Side-chain replacements in a minibinder against CheW

A proline set between a valine and a methionine distinguishes one loop of the chemotaxis protein CheW from Oceanospirillaceae. That loop, the neighbouring strands and a segment near the C-terminus formed the site for a 63-residue minibinder. All structures and binding outcomes reported here were computed, and none was measured.

Target sequence: MEMLEQTPALTNQYLTFMVHGKRYAISILEVKEIIEVSSMTRVPMAADAIRGVINLRGNVAPVIDLNQRLKNTATKIGRRSVILVVERHDQQDREIFGMLVDSVSEIVEIDLHDIQDAPDFGVGIRQEFIERMARINGSFVVMLHLGRILDAEELSQREAS

Starting binder sequence: PPKARIIPLPTDDPDLVVLEVINAPDQTDVILVLQYYKMFKYDIKEVPDPGRGLTYYYPRKQQ

This is the structural model for those sequences.
């Protein structure tokens, strides 16, 4: 159970964070931990969205640059930058990834009445990256589709030399 | 301790990566990079050249 940091009372709670001036959310149940940005090992010829790799307690963890993944521009790492540690399930494999974000905002509780389907239009990121929309304090926040963001086939393409 | 240094070499094959490693006692970066390619299902061939203090790695994407 400790390896799966699961708490039933957290099913309606979301972590909000900033990427390129916009606020996004993912379920708190998807987040294994939040860590400081440290030095990363650059992977030659990796896809642009792969900022690098780190050693997380003896396991390799690729770090996704979420600015690059969502907005095609690299993160400018600052004092508030953090890495959200998340898990991808690929068949029977449980692979740990980092997601580099500009800052963490807050953990919020979102009622089902404030959650709606993704729109067919103009959100500023690829439609498949949007799981749902949530109204938080009078503003709409994109709830990201983590499985699509961590898609193994798209992320495995090497960068053009 | 000195770190092994990874130098990517150019290739025309989009499924192939060529890494020239200057051997050294600290292999931390090399280990992480090889683990990354294994995680993404690359098959990695290792070709040592100890006479020149080098090791070559050829990660190849297998689909």
């Amino acid at each position: 159970m400790e390896m799966l940091e699961q708490t039933p009372a957290l099913t309606n709670q979301y972590l909000t964070f900033m990427v390129h001036g916009k606020r996004y959310a993912i379920s708190i149940l998807e987040v294994k931990e939040i860590i400081e940005v440290s030095s990363m090992t650059r992977v030659p010829m990796a896809a642009d969205a792969i900022r690098g790799v780190i050693n997380l307690r003896g396991n390799v963890a690729p770090v996704i640059d979420l600015n690059q993944r969502l907005k095609n521009t690299a993160t400018k790492i600052g004092r508030r930058s953090v890495i959200l540690v998340v898990e991808r399930h690929d068949q029977q494999d449980r692979e740990i990834f980092g997601m580099l974000v500009d800052s963490v905002s807050e953990i919020v509780e979102i009622d089902l009445h404030d959650i709606q389907d993704a729109p067919d239009f103009g959100v500023g990121i690829r439609q498949e990256f949007i799981e749902r929309m949530a109204r938080i304090n009078g503003s709409f926040v994109v709830m990201l589709h983590l499985g699509r963001i961590l898609d193994a086939e798209e992320l495995s393409q090497r960068e053009a030399s | 301790p000195p770190k092994a240094r990874i130098i990517p070499l150019p290739t025309d094959d989009p499924d192939l990566v060529v890494l020239e490693v200057i051997n050294a006692p600290d292999q931390t970066d090399v280990i992480l990079v090889l683990q990354y390619y294994k995680m993404f299902k690359y098959d990695i061939k290792e070709v040592p050249d100890p006479g020149r203090g080098l090791t070559y790695y050829y990660p190849r994407k297998q689909q």

The binder's helix lay across the site, and the starting sequence served as the current lead until a design outranked it. All replacements were made in the binder.

The first design, Ile6Val with Asp13Tyr and Leu16Val, ranked worse than the current lead. Val6 packed against target Pro44, which isoleucine had only grazed. However, positions 13 and 16 lost their marginal contact with target Arg158, and binder Pro14 lost its backbone hydrogen bond to it. The loosened hold on this arginine may have outweighed the gain.

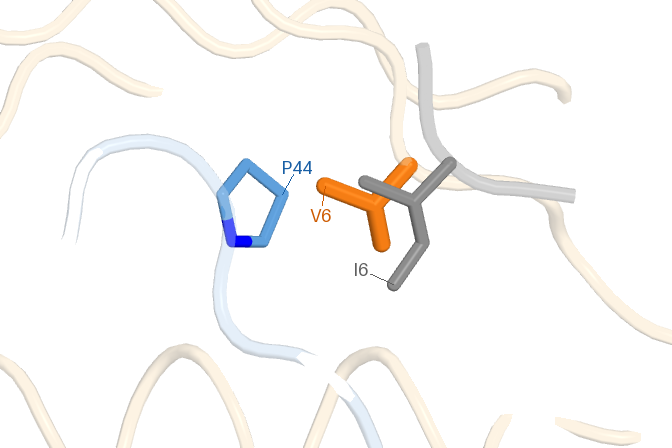
Ile6Val beside target Pro44, with the old side chain in gray, the new one in orange and target residues in blue. Here and below, any dashes link polar atoms that lie close in one sampled model; only those that persist from model to model count as bonds in the text.

Tyr36Phe with Arg60Ile lowered predicted affinity. Phe36 kept the tyrosine's contacts with target Val43, Ala46, Ile50, Val53 and Pro62, while position 60 had no steady contact in either form. Binder Pro14 again lost its bond to target Arg158, but the contacts did not show which replacement was responsible.

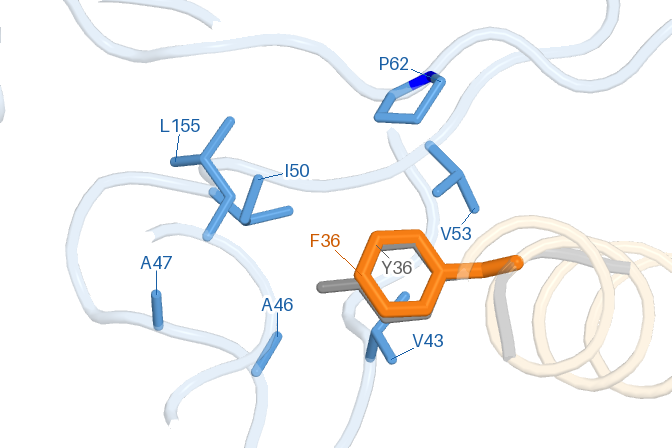
Tyr36Phe among target Val43, Ala46, Ile50, Val53 and Pro62.

Pro14Ser with Leu32Val ranked far worse, and the binder could not be placed reliably. Helical Leu32 had rested on target Val53, Ile54, Asn55 and Val60. Valine is shorter and less suited to a helix, while serine may have loosened the binder loop that bonded to target Arg158.

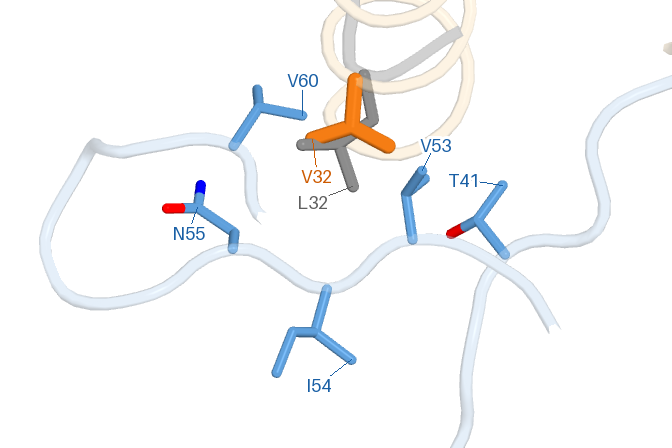
Leu32Val near target Val53, Ile54, Asn55 and Val60.

Tyr37Asp, Met39Phe and Tyr42Asn together were predicted to weaken binding greatly, leaving no dependable model of the complex. Tyr37 had packed on target Val43 and bonded to the Pro44 backbone, Met39 had met target Pro62 and Glu95, and Tyr42 had bonded to the target's Ser156 backbone. Exchanging a ring for a charge beside a nonpolar valine was one plausible cost.

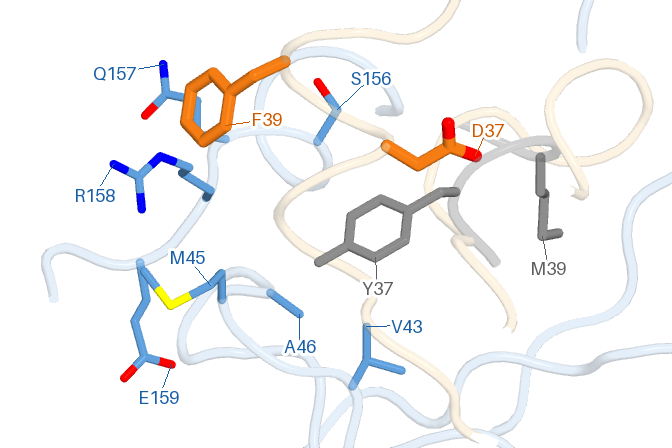
Met39Phe and Tyr37Asp, laid onto the earlier design's pose, with target Val43, Met45, Ala46 and Ser156 to Glu159.

Predicted affinity was far lower with Ile6Leu and Val33Asp, and the binder's position became uncertain. Ile6 had only brushed target Pro44, whereas Val33 had packed on both Val43 and Pro44. Burying a carboxylate against these nonpolar residues seemed the likelier problem.

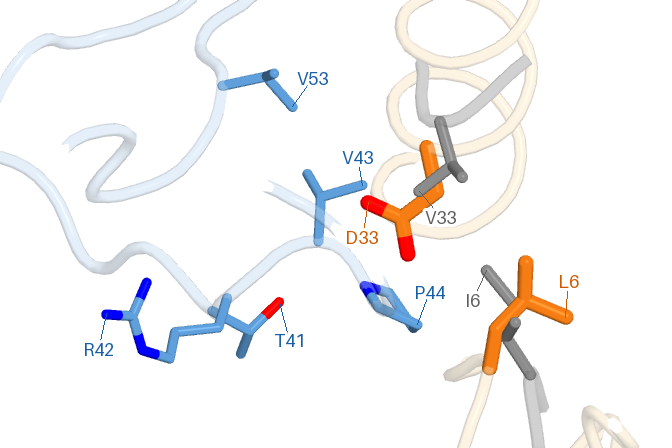
Val33Asp and Ile6Leu near target Thr41 to Pro44 and Val53.

Leu32Pro with Lys41Asn was expected to hurt severely and gave no reliable placement. Proline tends to disrupt a helix and probably could not cover target Val53 and Val60 as leucine had. Neutral asparagine also could not keep the salt bridge from Lys41 to target Asp93.

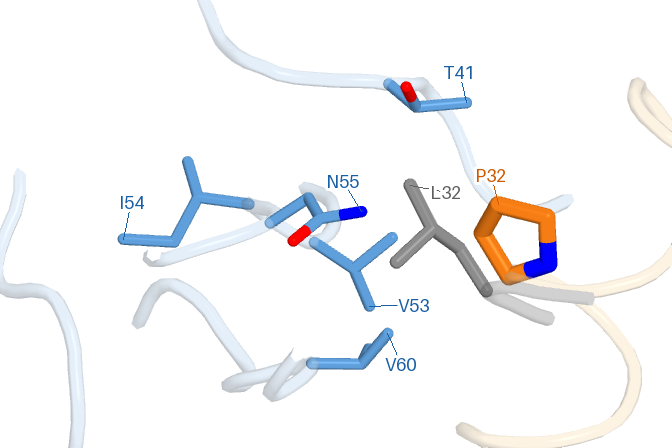
Leu32Pro facing target Val53, Ile54, Asn55 and Val60.

Phe40Met with Pro59Phe ranked better and became the current lead. Phe40 had packed on target Phe97, Leu155 and Ser156, and of these Met40 kept only Phe97. Position 59, in a strand, made no steady contact before or after. The contacts did not explain the gain, which might reflect an easier fit for flexible methionine or a change within the binder's fold.

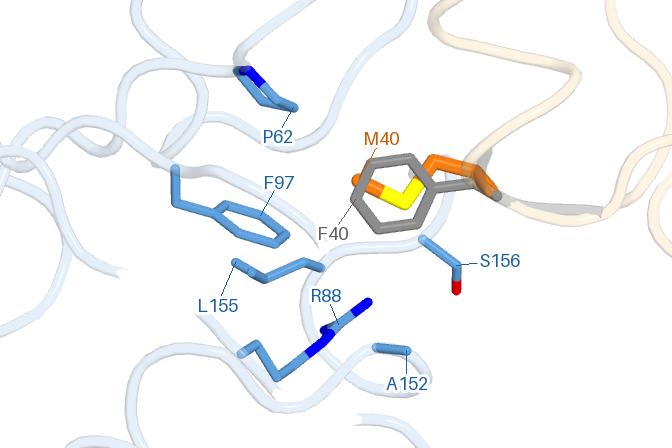
Phe40Met near target Phe97, Leu155 and Ser156.

On this new background, Asp29Met with Lys61Ala was predicted to weaken binding sharply, and no trustworthy arrangement emerged. Asp29 had hydrogen-bonded to target Thr41, and Lys61 to target Ser156. Both new side chains were nonpolar, which suggested that one or both of these polar links helped locate the binder.

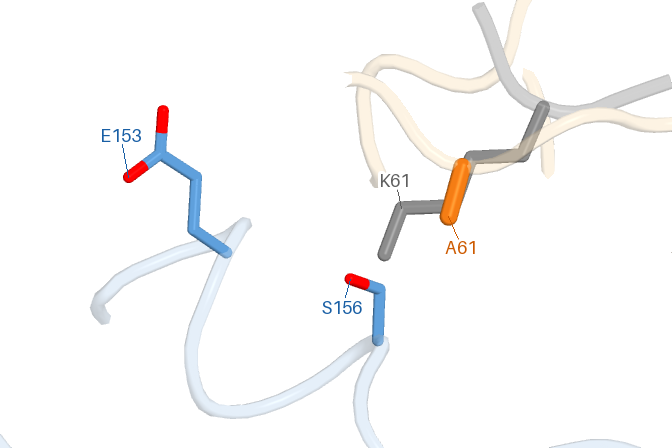
Lys61Ala beside target Glu153 and Ser156.

Tyr37Trp, Arg52Asn and Gln62Arg together gave much higher predicted affinity, and this design became the current lead, retaining Met40 and Phe59. Trp37 gave up the tyrosine's bond to the target's Pro44 backbone but kept Val43 and added Met45, Ala46 and Arg158. Its larger ring thus spanned the target loop and the C-terminal segment.

Binder Thr11 also gained a backbone hydrogen bond to target Arg158, Val17 packed on that arginine, and Ile6 settled onto target Pro44. Binder Val33 and Lys61 lost packing on target Pro44 and Ser156, respectively. Positions 52 and 62 had no steady target contact in either form, so tryptophan was the likeliest contributor, although it was not tested alone.

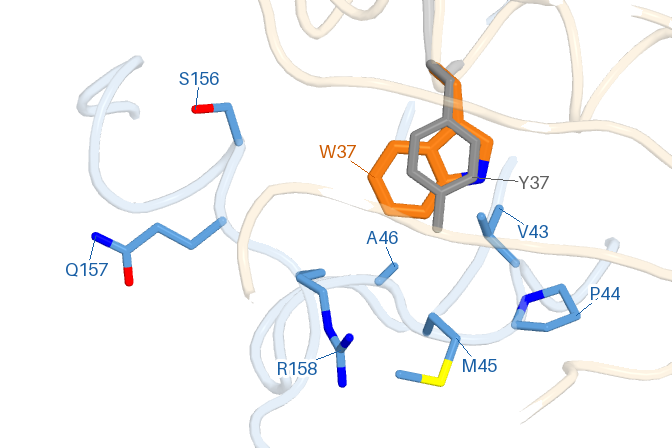
Tyr37Trp with target Val43 to Ala46 and Ser156 to Arg158.

Val17Ala with Tyr36Met ranked far below the current lead. Ala17 still touched target Met45 and Arg158, but Met36 lost target Ala46 and Ile50, suggesting that it filled the hollow less well than a ring. The backbone bond from binder Thr11 to target Arg158 disappeared, although one from Pro14 appeared.

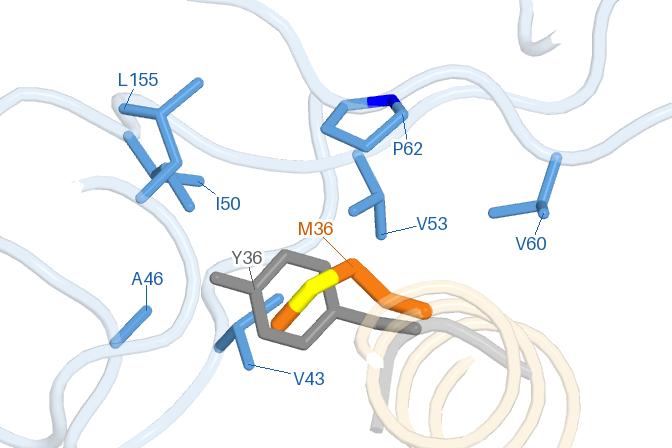
Tyr36Met among target Val43, Ala46, Ile50, Val53 and Pro62.

Ile6Asp, Asp29Leu and Tyr36Phe lowered predicted affinity greatly, with no convincing placement of the binder. Aspartate put a charge where isoleucine had packed on target Pro44, leucine could not hydrogen-bond to target Thr41, and position 36 lost its hydroxyl. Phe36 had preserved its packing earlier, which cast more suspicion on the other two.

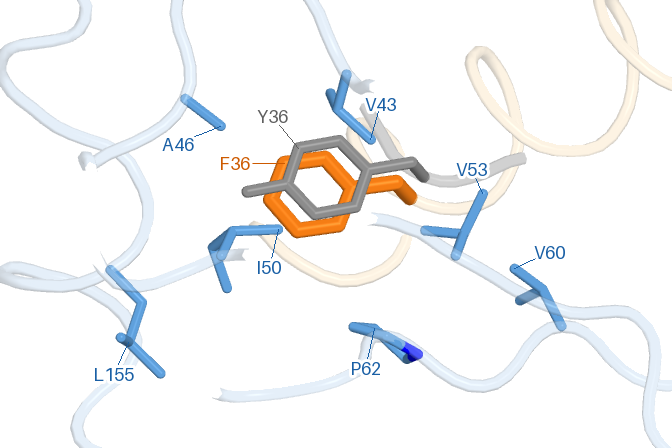
Tyr36Phe with target Val43, Ala46, Ile50, Val53 and Pro62.

Val17Asp with Gln35Phe ranked far worse. Asp17 kept the valine's neighbours, target Met45 and Arg158, and formed a salt bridge with the arginine, while Phe35 stayed on target Val60. However, binder Thr11 and Asp13 lost their backbone bonds to target Arg158, and Leu32 lost target Asn55. The salt bridge may have competed with those bonds while placing a charge against methionine.

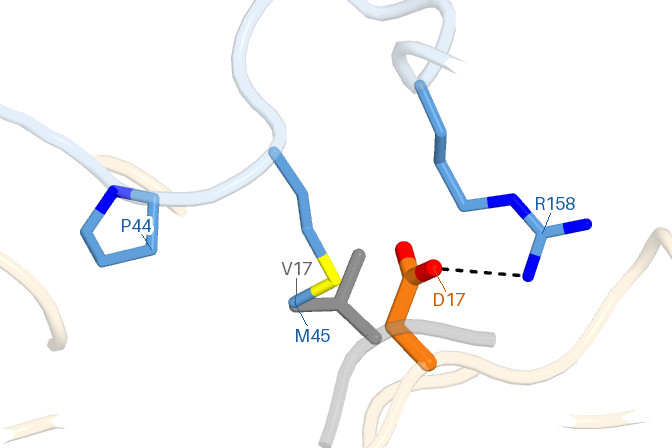
Val17Asp beside target Pro44, Met45 and Arg158.

Asp13Tyr, Leu16Tyr and Val33Ile were expected to hurt substantially. Ile33 reached target Thr41 and Pro44 in addition to Val43, but binder Pro8 lost its packing on target Pro44 and Met45. Positions 11, 13 and 16 all lost their backbone bonds to target Arg158. Extra contact at the helix apparently did not compensate for disturbing the binder's loop and strands.

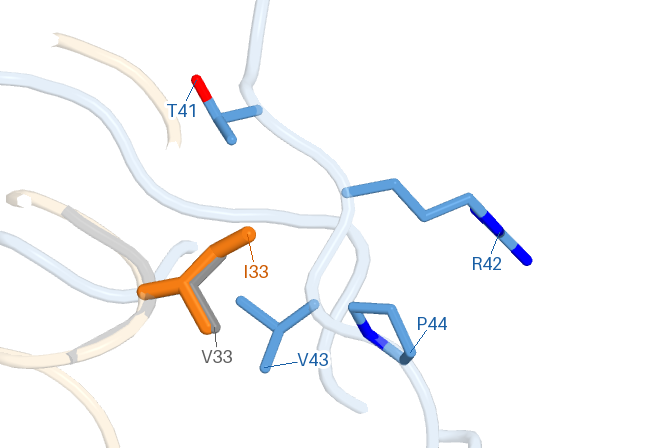
Val33Ile against target Thr41, Arg42, Val43 and Pro44.

With Val33Thr and Lys61Met, predicted affinity was again far lower. Thr33 only skimmed target Val43, on which valine had packed, and Met61 exchanged the hydrogen bond to target Ser156 for contact with Gln157. Binder Leu32 also moved from target Asn55 and Val60 toward Thr41, consistent with a less well seated helix.

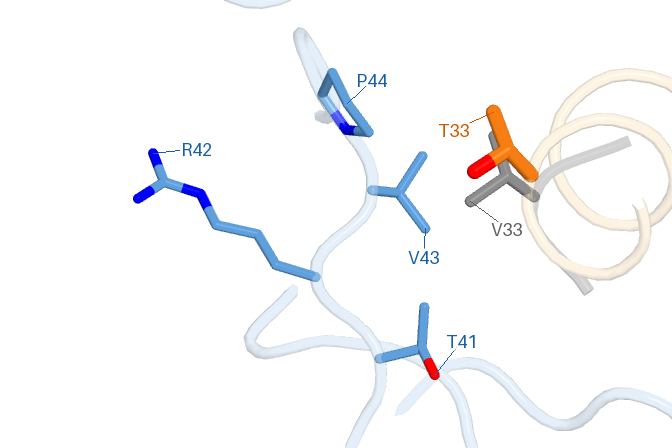
Val33Thr near target Thr41, Arg42, Val43 and Pro44.

Ile6Phe with Gln35Tyr left the ranking essentially unchanged and was not carried forward. Phe6 packed on target Pro44 and Tyr35 on target Val60, as their predecessors had, while binder Pro8 and Leu32 lost target Pro44 and Asn55, respectively. Both positions seemed to have room for a ring. This also pointed to Asp17, rather than Phe35, as the likelier liability in that earlier pair.

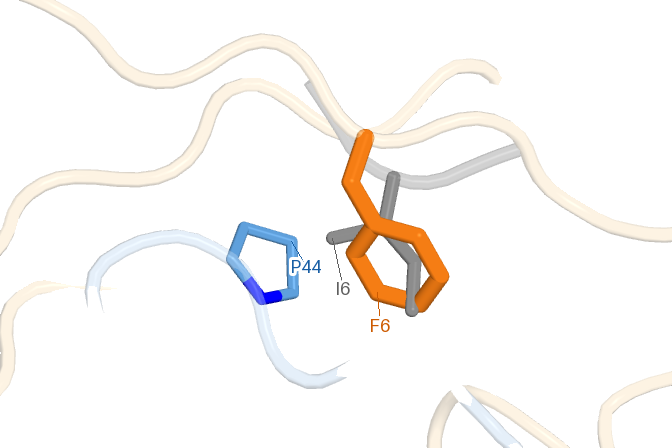
Ile6Phe beside target Pro44.

Leu19Asn, Leu32Ala and Val33Thr ranked far worse, and the complex could not be modelled with confidence. Leu19 had made little contact with target Pro44, but Leu32 had covered target Val53, Asn55 and Val60, and Val33 had met target Val43. Shrinking one helix residue and making its neighbour polar probably eroded the hydrophobic face.

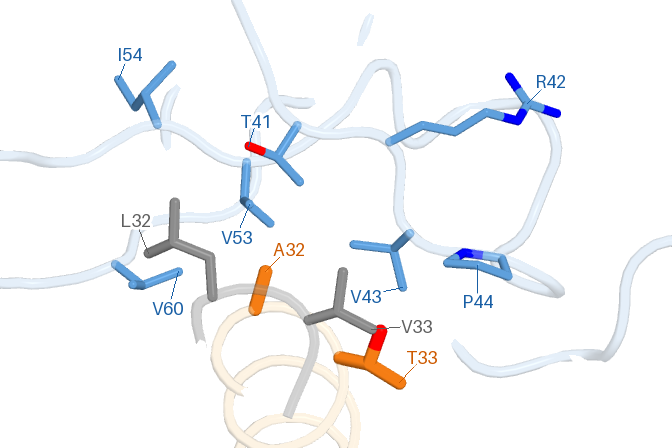
Leu32Ala and Val33Thr near target Val43, Pro44, Val53, Ile54 and Val60.

Pro8Leu with Val33Tyr was predicted to weaken binding markedly and left the binder's placement unresolved. Pro8 had packed on target Pro44 and Met45, and leucine may have altered that strand's shape. Tyrosine was probably too bulky for the space valine occupied against target Val43.

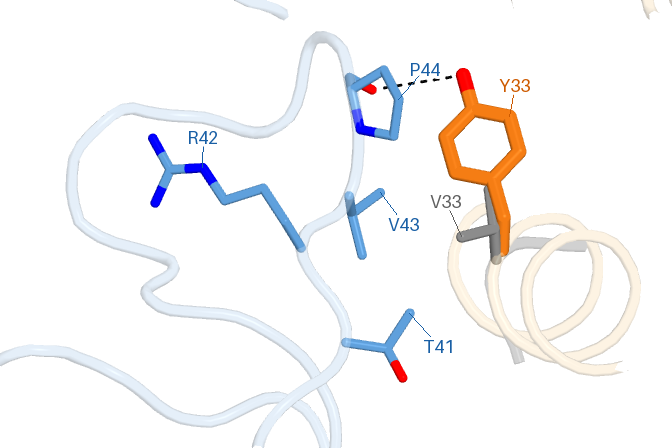
Val33Tyr near target Thr41, Arg42, Val43 and Pro44.

The best design overall carried Tyr37Trp, Phe40Met, Arg52Asn, Pro59Phe and Gln62Arg. It ranked far better than the starting binder, and its interface was predicted with confidence.

Final binder sequence: PPKARIIPLPTDDPDLVVLEVINAPDQTDVILVLQYWKMMKYDIKEVPDPGNGLTYYYFRKRQ

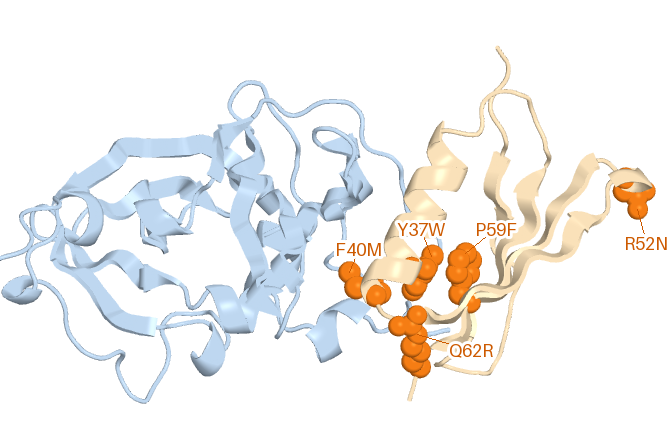
The final complex, with the target in pale blue, the binder in pale orange and side chains differing from the start as orange spheres.

Because replacements always came in groups, the preferences at single positions remain inferences. The predictions favored a hydrophobic helix face, with leucine at binder position 32 over target Val53 and Val60, and compact valine at 33 against target Val43. They favored tyrosine at 36 in the hollow around target Ile50 and Pro62, tryptophan at 37 between target Met45 and Arg158, and methionines at 39 and 40 by target Phe97. Beside the helix, binder Pro8 and Val17 supplied nonpolar cover for target Met45.

Around this core, the favored design kept polar links from binder Asp29 to target Thr41, Lys41 to target Asp93, and Tyr42 and Lys61 to target Ser156. Its positions 11, 13 and 16 held target Arg158 through backbone hydrogen bonds. Positions 6 and 35 tolerated aromatic rings without a predicted gain. The predictions argued against charges on the nonpolar target loop, shorter or helix-breaking residues at 32, polar or larger residues at 33, and nonpolar replacements at 29 and 61. They also disfavored new contacts gained at the expense of the backbone bonds to target Arg158.